Interviewer: How does the starting antibody Fv sit on its target, the outer-membrane lipoprotein LolB from Acidovorax?

The target is: MVAKPERPYWSGRLALQMEEESAQSFSALFELEGSEDQGELILLSPLGNTLGKLKWSSEGATLQTGQQEQTSHSLDALLAQVTGEAIPIKAIFDWLRGIETNAAGWVADLSALSQGRITAQRSDPKPKAILRIAFTH

The starting design is: VH: QITLKESGPTLVKPTQTLTLTCTVSGFSLTSYMVNWIRQPPGKALEWLGVISLRRLVLYNAAFMSRLTITKDNSKNQVVLTMNNMDPVDTATYYCARTDSNYDSKPFDYWGQGTLVTVSS VL: DIQMTQSPSSLSASVGDRVTITCKASQDISKHLAWYQQKPGKAPKLLIYDASTRFTGVPDRFSGSGYGTDFTFTISSLQPEDIATYFCQQASDLPLTFGQGTKLEIK

A model of the two together, with the target as the first chain:
């Protein structure tokens, strides 16, 4: 049996808050594995039920919700179907590595990264959005 | 046939660490989640925790400082470790599965359980 | 934590009787309630989930109803093999919690 290298893995919580809808938010548990080029993101309810499984590779991206599956070349668009907003997954990999990449109007604050926290903000286009990630590795 | 089976020691001394293994068959740990639940003699069942389809674990806060749940999908095994055992932890320990897609979390299949006695 | 209170704690009934067990949640749990049967020395078996949905293979004599905080489990015609403890479980919030059980005996 050939040993397989372990892929990078993160888990935790994420929350997305939209300023115009002060009561509107999305929050989930997550499991993220791989890299910007090939990986998997699982979003779960606070009770641990699967909200969606997103997989991507050079061949494209798929989103599985329940028994349904969708395919697209746009990873962020597939994720938006679950979260309500396009979240820049490829930039998240940079942020997790401590690189303050700007993407699609998102700007990250990595000052609490050593404590497993990322805050990112998008001021344009409106409405303003705040993404908070608390993770372990 | 869907089965779950708990294995491990049946007698543990106070302060020792308990390790139990749930071995599953007839389903994949990539498709169904496994929970640990215990039942003290004559008392209600207590949910201890669940491990996700990957490695995320949700613990009952009352026990989380002493619990670790891990799994190995290729071995069809879910492992419970509970530190610092006390006589009040004497119980039958069960593993049980849930479908990750359920809005509620019914335990559709259970192992037979293993009685763990904690005494000097 | 959500407390689940069952009533009665025990009961005796004759074969053919209609048996009713209730479960009350300390807060609104919507339909997220399951009922289990546990025979002595055995693991629990799922009977009802989502308050009223029978699990696969469960006989028609077992039924459930309720929403919010008040739930009812019914055996329409008690059979000798129904001797067991029955308990509810809420699945609305963590930690998942169980009723204390109702011990059912045949007269």
């Amino acid at each position: 049996m050939v040993a397989k290298p372990e892929r990078p893995y993160w888990s935790g919580r994420l929350a997305l808050q939209m300023e115009e809808e002060s009561a509107q938010s999305f929050s989930a548990l997550f499991e993220l594995e791989g890299s910007e080029d090939q990986g998997e993101l699982i979003l779960l309810s606070p009770l641990g039920n699967t909200l969606g499984k997103l997989k991507w590779s050079s061949e494209g991206a798929t989103l599985q919700t329940g028994q349904q599956e969708q395919t697209s070349h746009s990873l962020d668009a597939l994720l938006a179907q679950v979260t309500g907003e396009a979240i820049p997954i490829k930039a998240i990999f940079d942020w997790l590595r401590g690189i303050e990449t700007n993407a699609a109007g998102w700007v990250a604050d990595l000052s609490a990264l050593s404590q497993g926290r990322i805050t990112a903000q998008r001021s344009d286009p409106k409405p303003k959005a705040i993404l908070r990630i608390a993770f372990t590795h | 046939q869907i089965t779950l089976k708990e294995s491990g020691p049946t007698l543990v001394k106070p302060t020792q660490t308990l390790t139990l293994t749930c071995t599953v068959s007839g389903f994949s740990l990539t498709s169904y989640m496994v929970n640990w639940i215990r039942q003290p003699p004559g008392k209600a069942l207590e949910w201890l925790g669940v491990i996700s389809l990957r490695r995320l674990v949700l613990y009952n806060a009352a026990f989380m400082s002493r619990l670790t749940i891990t799994k190995d999908n290729s071995k069809n095994q879910v492992v419970l470790t509970m530190n610092n055992m006390d006589p009040v932890d004497t119980a039958t320990y069960y593993c049980a599965r849930t479908d990750s897609n359920y809005d509620s979390k019914p335990f559709d299949y259970w192992g037979q359980g293993t009685l763990v006695t904690v005494s000097s | 934590d959500i407390q689940m209170t069952q009533s009665p704690s025990s009961l005796s009934a004759s074969v053919g009787d209609r048996v009713t067990i209730t479960c009350k949640a300390s807060q609104d749990i919507s339909k997220h309630l399951a009922w289990y049967q546990q025979k002595p020395g055995k693991a629990p078996k799922l009977l009802i989930y989502d308050a009223s949905t029978r699990f696969t293979g469960v006989p028609d004599r077992f039924s459930g109803s309720g929403y919010g905080t008040d739930f009812t489990f019914t055996i329409s015609s008690l059979q000798p093999e129904d001797i067991a403890t029955y308990f509810c479980q809420q699945a609305s919030d963590l930690p998942l919690t169980f009723g204390q059980g109702t011990k059912l005996e045949i007269k």

Designer: Every structure and binding effect here is predicted by computation rather than measured. H: and L: mark the antibody's heavy and light chains, each numbered sequentially, and unprefixed residues belong to the target.

CDR-H2 lies against the target's strands. H:Ser52, H:Arg55 and H:Leu56 hydrogen-bond to Glu31, H:Arg54 forms salt bridges with Glu33 and Glu40, and H:Leu56 and H:Leu58 cover Leu29. In a neighbouring target loop, Leu47 meets H:Leu58, H:Lys105 and L:Leu94, Gly48 lies against H:Met33, and Asn49 and Thr50 hydrogen-bond to CDR-H3.

Interviewer: What does H:S52F do in CDR-H2?

Designer: It gives a much poorer predicted binder. The serine hydrogen-bonds to Glu31, whereas the phenylalanine mutant cannot be placed reliably on the target. A bulky ring probably has too little room here. The starting design remains the parent, the best so far and the basis for the next swap.

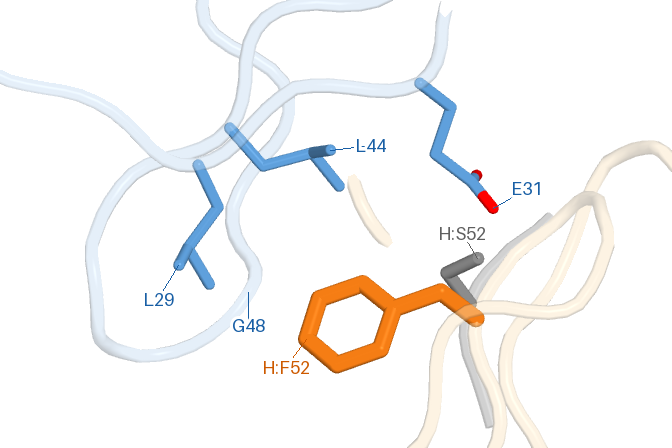
H:S52F is shown near Leu29, Glu31, Leu44 and Gly48, with the old side chain gray, the new one orange and target residues blue. Throughout, dashed lines are the polar contacts of just the one model drawn; the text goes by what most predictions agree on, which may be fewer bonds.

Interviewer: And H:M33F, in CDR-H1?

Designer: That is a large predicted loss. Methionine rests against Gly48, and with phenylalanine no dependable complex emerges. A rigid ring may be unable to follow the target backbone as a flexible chain can. The parent stays.

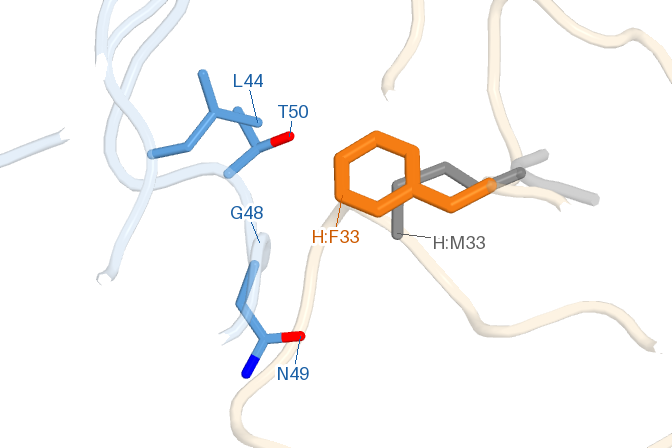
H:M33F is shown with the target's Leu44, Gly48, Asn49 and Thr50.

Interviewer: What about H:S100P with H:K105N, both in CDR-H3?

Designer: The pair is expected to enhance affinity, and this mutant becomes the parent. Proline keeps the serine's main-chain hydrogen bond to the Thr50 backbone, while asparagine gives up the lysine's contact with Leu47 and finds no lasting partner. The contacts alone don't explain the gain. Proline might stiffen the loop in a useful shape, but neither swap can be credited separately.

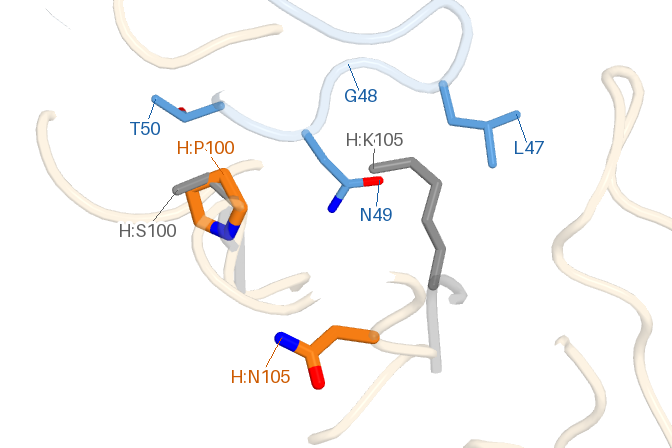
H:S100P and H:K105N appear beside the target loop from Leu47 to Thr50.

Interviewer: How do L:S92F and L:D93W fare together in CDR-L3?

Designer: They are expected to reduce affinity sharply, so neither is kept. The original serine and aspartate only graze Leu47, and the mutant has no trustworthy binding arrangement. Two aromatics might seem to suit a leucine, but they may crowd this edge or distort the antibody loop.

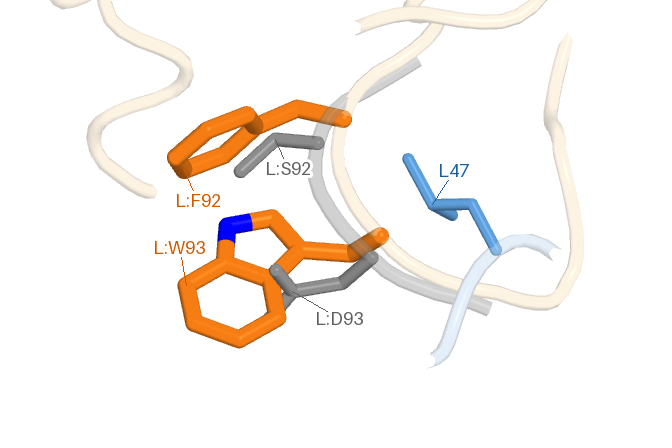
L:S92F and L:D93W are shown with the target's Leu47.

Interviewer: What happens with H:M33D plus H:P100V?

Designer: The mutant is a far poorer predicted binder, and the parent stands. Methionine's contact with Gly48 and proline's backbone bond to Thr50 give way to an uncertain placement. Burying a charge near Gly48 could be costly, as could loosening CDR-H3, but the two effects can't be separated.

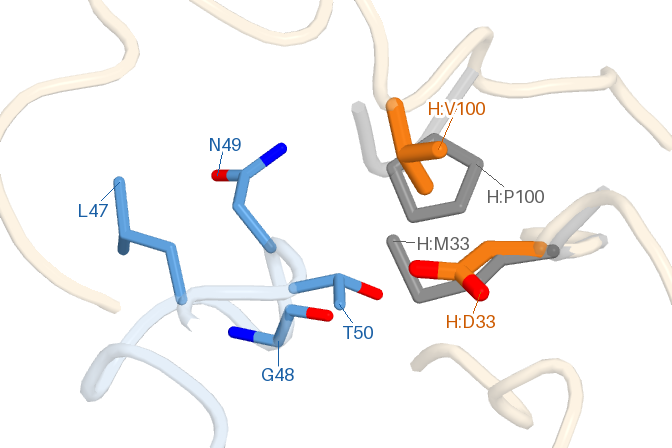
H:M33D and H:P100V are laid onto the parent's pose beside Leu47, Gly48, Asn49 and Thr50.

Interviewer: And H:R55N in CDR-H2, combined with L:L96G in CDR-L3?

Designer: A large predicted loss follows, and both are dropped. In the parent, H:Arg55 forms a salt bridge with Glu6, leans on Tyr9 and makes a backbone hydrogen bond with Glu31. L:Leu96 has no consistent target contact. The mutant's position is unresolved, but asparagine lacks arginine's charge and reach, and glycine might remove support within the antibody.

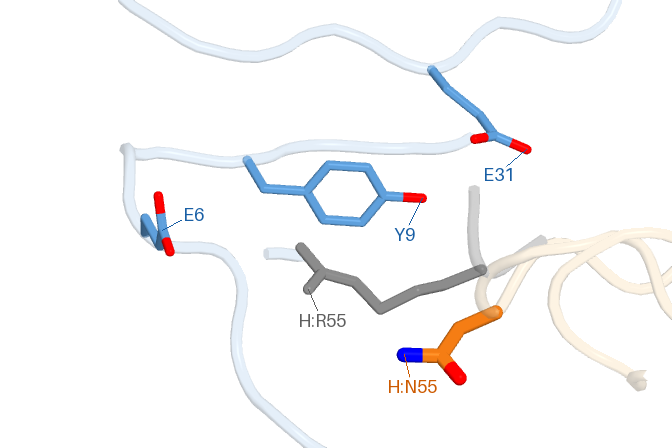
H:R55N is shown with the target's Glu6, Tyr9 and Glu31.

Interviewer: What does H:S52H give?

Designer: It gives a poorer predicted binder, so serine stays. Histidine trades the hydrogen bond to Glu31 for contact with Leu44 and Gly48. Nearby, H:Leu53 now meets Ile42, and H:Arg54 gains contact with Tyr9 and a backbone hydrogen bond with Glu31. Added contacts need not help, and fitting the ring in may cost more than they return.

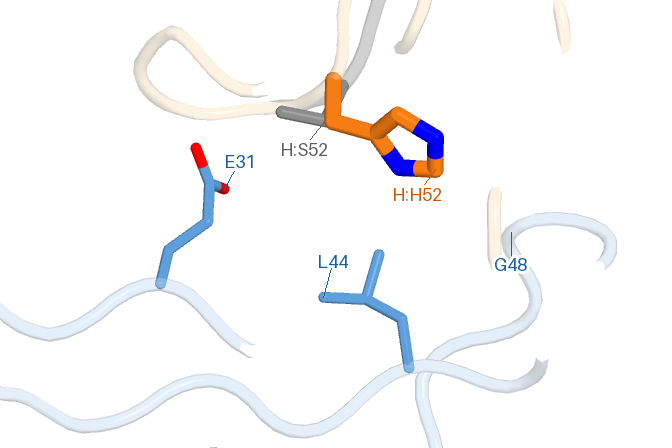
H:S52H appears among the target's Glu31, Leu44 and Gly48.

Interviewer: How about H:M33N alongside the CDR-L3 swap L:A91G?

Designer: This is a predicted gain, and both swaps pass into the new parent. Where methionine simply rests on Gly48, asparagine hydrogen-bonds to its backbone. Glycine leaves its main chain accessible, which plausibly suits a small, neutral amide. Light-chain position 91 only brushes Leu47 before and after. The new bond is an attractive explanation, though L:A91G may contribute too.

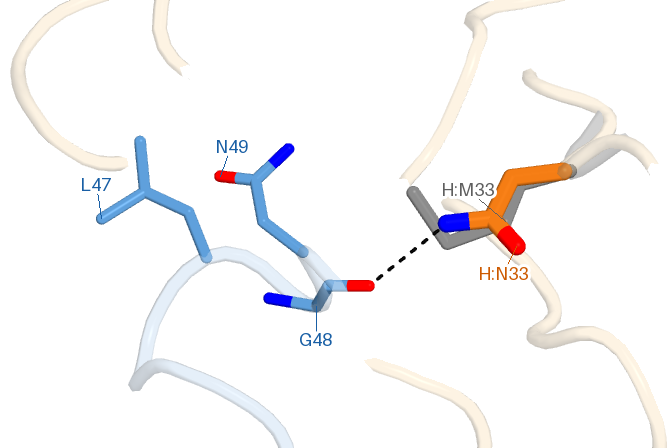
H:M33N is shown beside the target's Leu47, Gly48 and Asn49.

Interviewer: What is the effect of L:L94M in CDR-L3?

Designer: It is expected to reduce affinity greatly, and leucine is retained. Both side chains lie against Leu47, so the contacts don't account for the difference. Perhaps branched leucine fits more snugly than the longer, more flexible methionine.

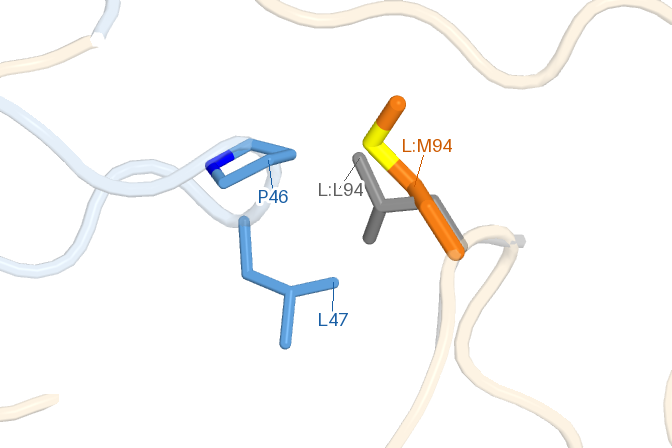
L:L94M is shown with the target's Pro46 and Leu47.

Interviewer: And H:S52A?

Designer: That mutant is a better predicted binder and takes over as parent. Alanine loses the serine's hydrogen bond and only skims Glu31 and Leu44. However, backbone hydrogen bonds appear between H:Arg54 and Glu31 and between H:Leu56 and Tyr9. Taken with phenylalanine and histidine, this suggests that small size matters more here than the hydroxyl, perhaps letting CDR-H2 settle against the strands.

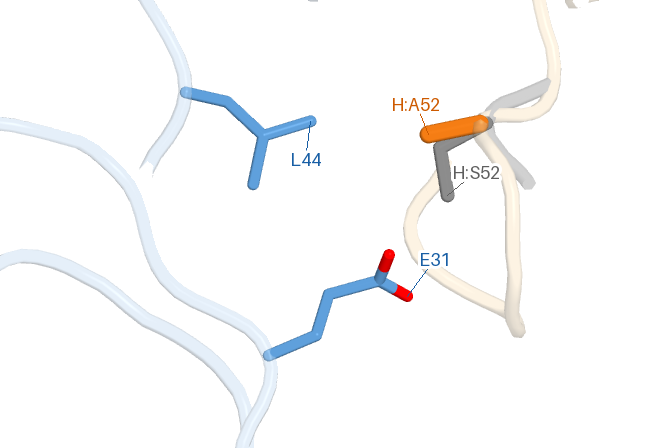
H:S52A appears next to the target's Glu31 and Leu44.

Interviewer: What comes of L:D93S?

Designer: Predicted affinity is essentially unchanged, and the parent keeps its aspartate. Either residue makes only glancing contact with Leu47, so the negative charge seems to matter little at this edge.

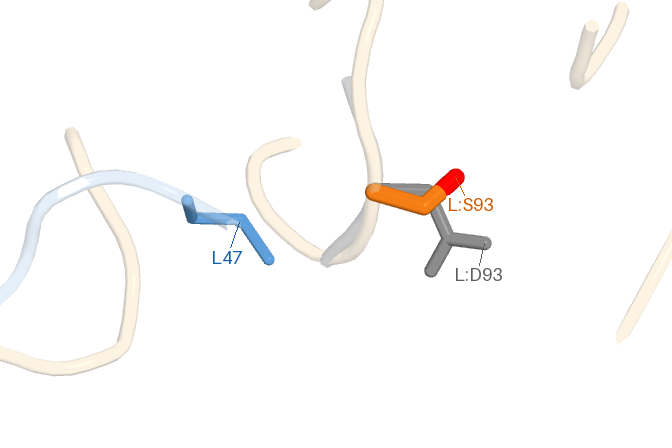
L:D93S is shown near the target's Leu47.

Interviewer: How does CDR-H2 respond to H:R54Y with H:L56K?

Designer: The predicted loss is large, so the parent holds. Tyrosine keeps the backbone bond with Glu31, hydrogen-bonds to Glu40 and lies against Tyr9, Glu31, Glu40 and Ile42. It avoids arginine's like-charge encounter with Lys53 but forfeits the salt bridges to Glu33 and Glu40. At position 56, lysine retains the Glu31 contacts and reaches Leu44, yet loses Leu29 and the backbone bond with Tyr9. Lost charge pairing, lost hydrophobic contact or both could be responsible.

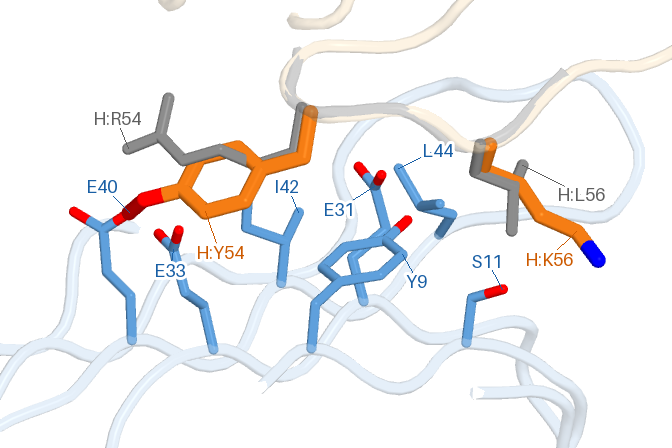
H:R54Y and H:L56K are shown with the target's Tyr9, Ser11, Glu31, Glu33, Glu40, Ile42 and Leu44.

Interviewer: What about H:L56F alone?

Designer: It makes a much poorer predicted binder and is set aside. Leucine nestles against Leu29 and Glu31, with backbone hydrogen bonds to Tyr9 and Glu31, while the phenylalanine mutant finds no convincing fit. Being hydrophobic is apparently not enough, and the broader ring may push the backbone away from its partners.

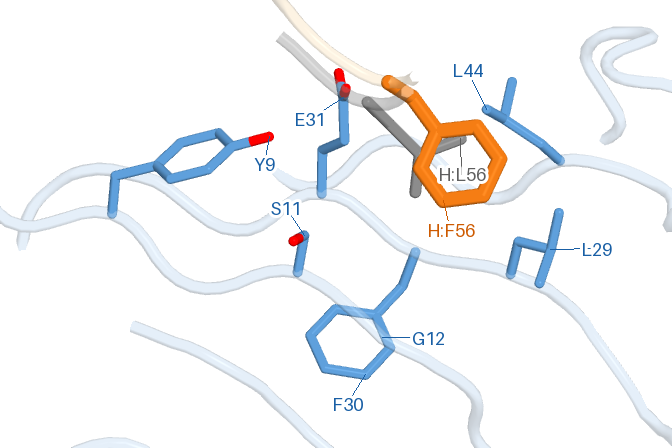
H:L56F appears with the target's Tyr9, Ser11, Gly12, Leu29, Phe30, Glu31 and Leu44.

Interviewer: And H:P100D together with L:L94Y?

Designer: These are expected to reduce affinity severely, and neither is carried forward. In the parent, proline bonds to Thr50 through the backbone and leucine sits against Leu47, but the mutant's binding geometry is uncertain. Aspartate adds charge and flexibility, and tyrosine adds bulk where even methionine fares badly, so either could be at fault.

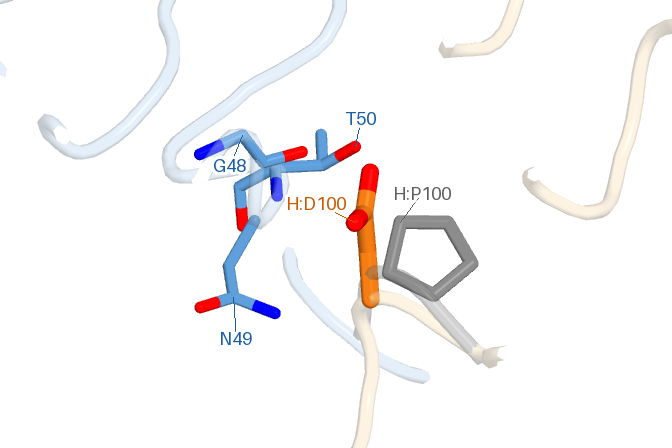
H:P100D is laid onto the parent's pose beside Gly48, Asn49 and Thr50.

Interviewer: Which design comes out best overall?

Designer: The one carrying H:M33N, H:S52A, H:S100P, H:K105N and L:A91G, a far better predicted binder than the start.

Its sequence is: VH: QITLKESGPTLVKPTQTLTLTCTVSGFSLTSYNVNWIRQPPGKALEWLGVIALRRLVLYNAAFMSRLTITKDNSKNQVVLTMNNMDPVDTATYYCARTDPNYDSNPFDYWGQGTLVTVSS VL: DIQMTQSPSSLSASVGDRVTITCKASQDISKHLAWYQQKPGKAPKLLIYDASTRFTGVPDRFSGSGYGTDFTFTISSLQPEDIATYFCQQGSDLPLTFGQGTKLEIK

Its interface is modelled with confidence. Alongside the main CDR-H2 contacts and the bond to Gly48, H:Leu53 meets Ile42, H:Asn101 rests against Gly66, and H:Asn105 now hydrogen-bonds to Asn49.

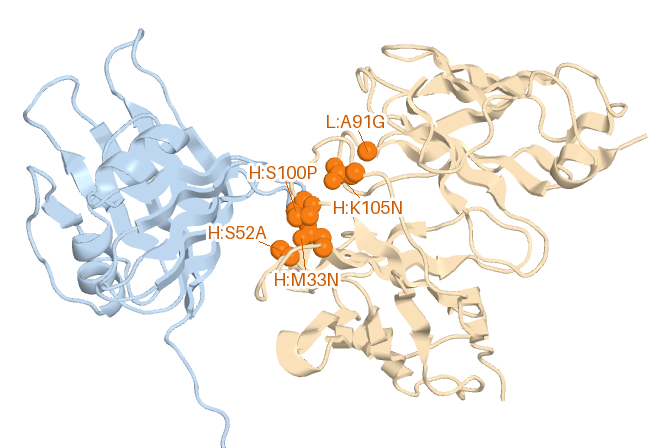
The whole final complex shows the target in pale blue and the binder in pale orange, with side chains that differ from the start as orange spheres.

Interviewer: So what does this target want from a binder?

Designer: Along the strands, the predictions favor a CDR-H2 that lies close enough for backbone hydrogen bonds with Glu31 and Tyr9. That means tiny H:Ala52, positively charged H:Arg54 facing Glu33 and Glu40, long H:Arg55 over Tyr9, and aliphatic H:Leu56 and H:Leu58 on Leu29.

At the target loop, they favor L:Leu94 against Leu47 and neutral hydrogen-bonding partners beyond it: H:Asn33 for Gly48, H:Asn105 for Asn49 and the H:Pro100 backbone for Thr50. Support for those three, as for L:Gly91, comes only from paired swaps.

They disfavor aromatic rings at heavy-chain positions 33, 52 and 56, and methionine in place of L:Leu94. Less directly, the paired swaps argue against removing the CDR-H2 arginines, placing aspartate at heavy-chain positions 33 or 100, and loading CDR-L3 with aromatics.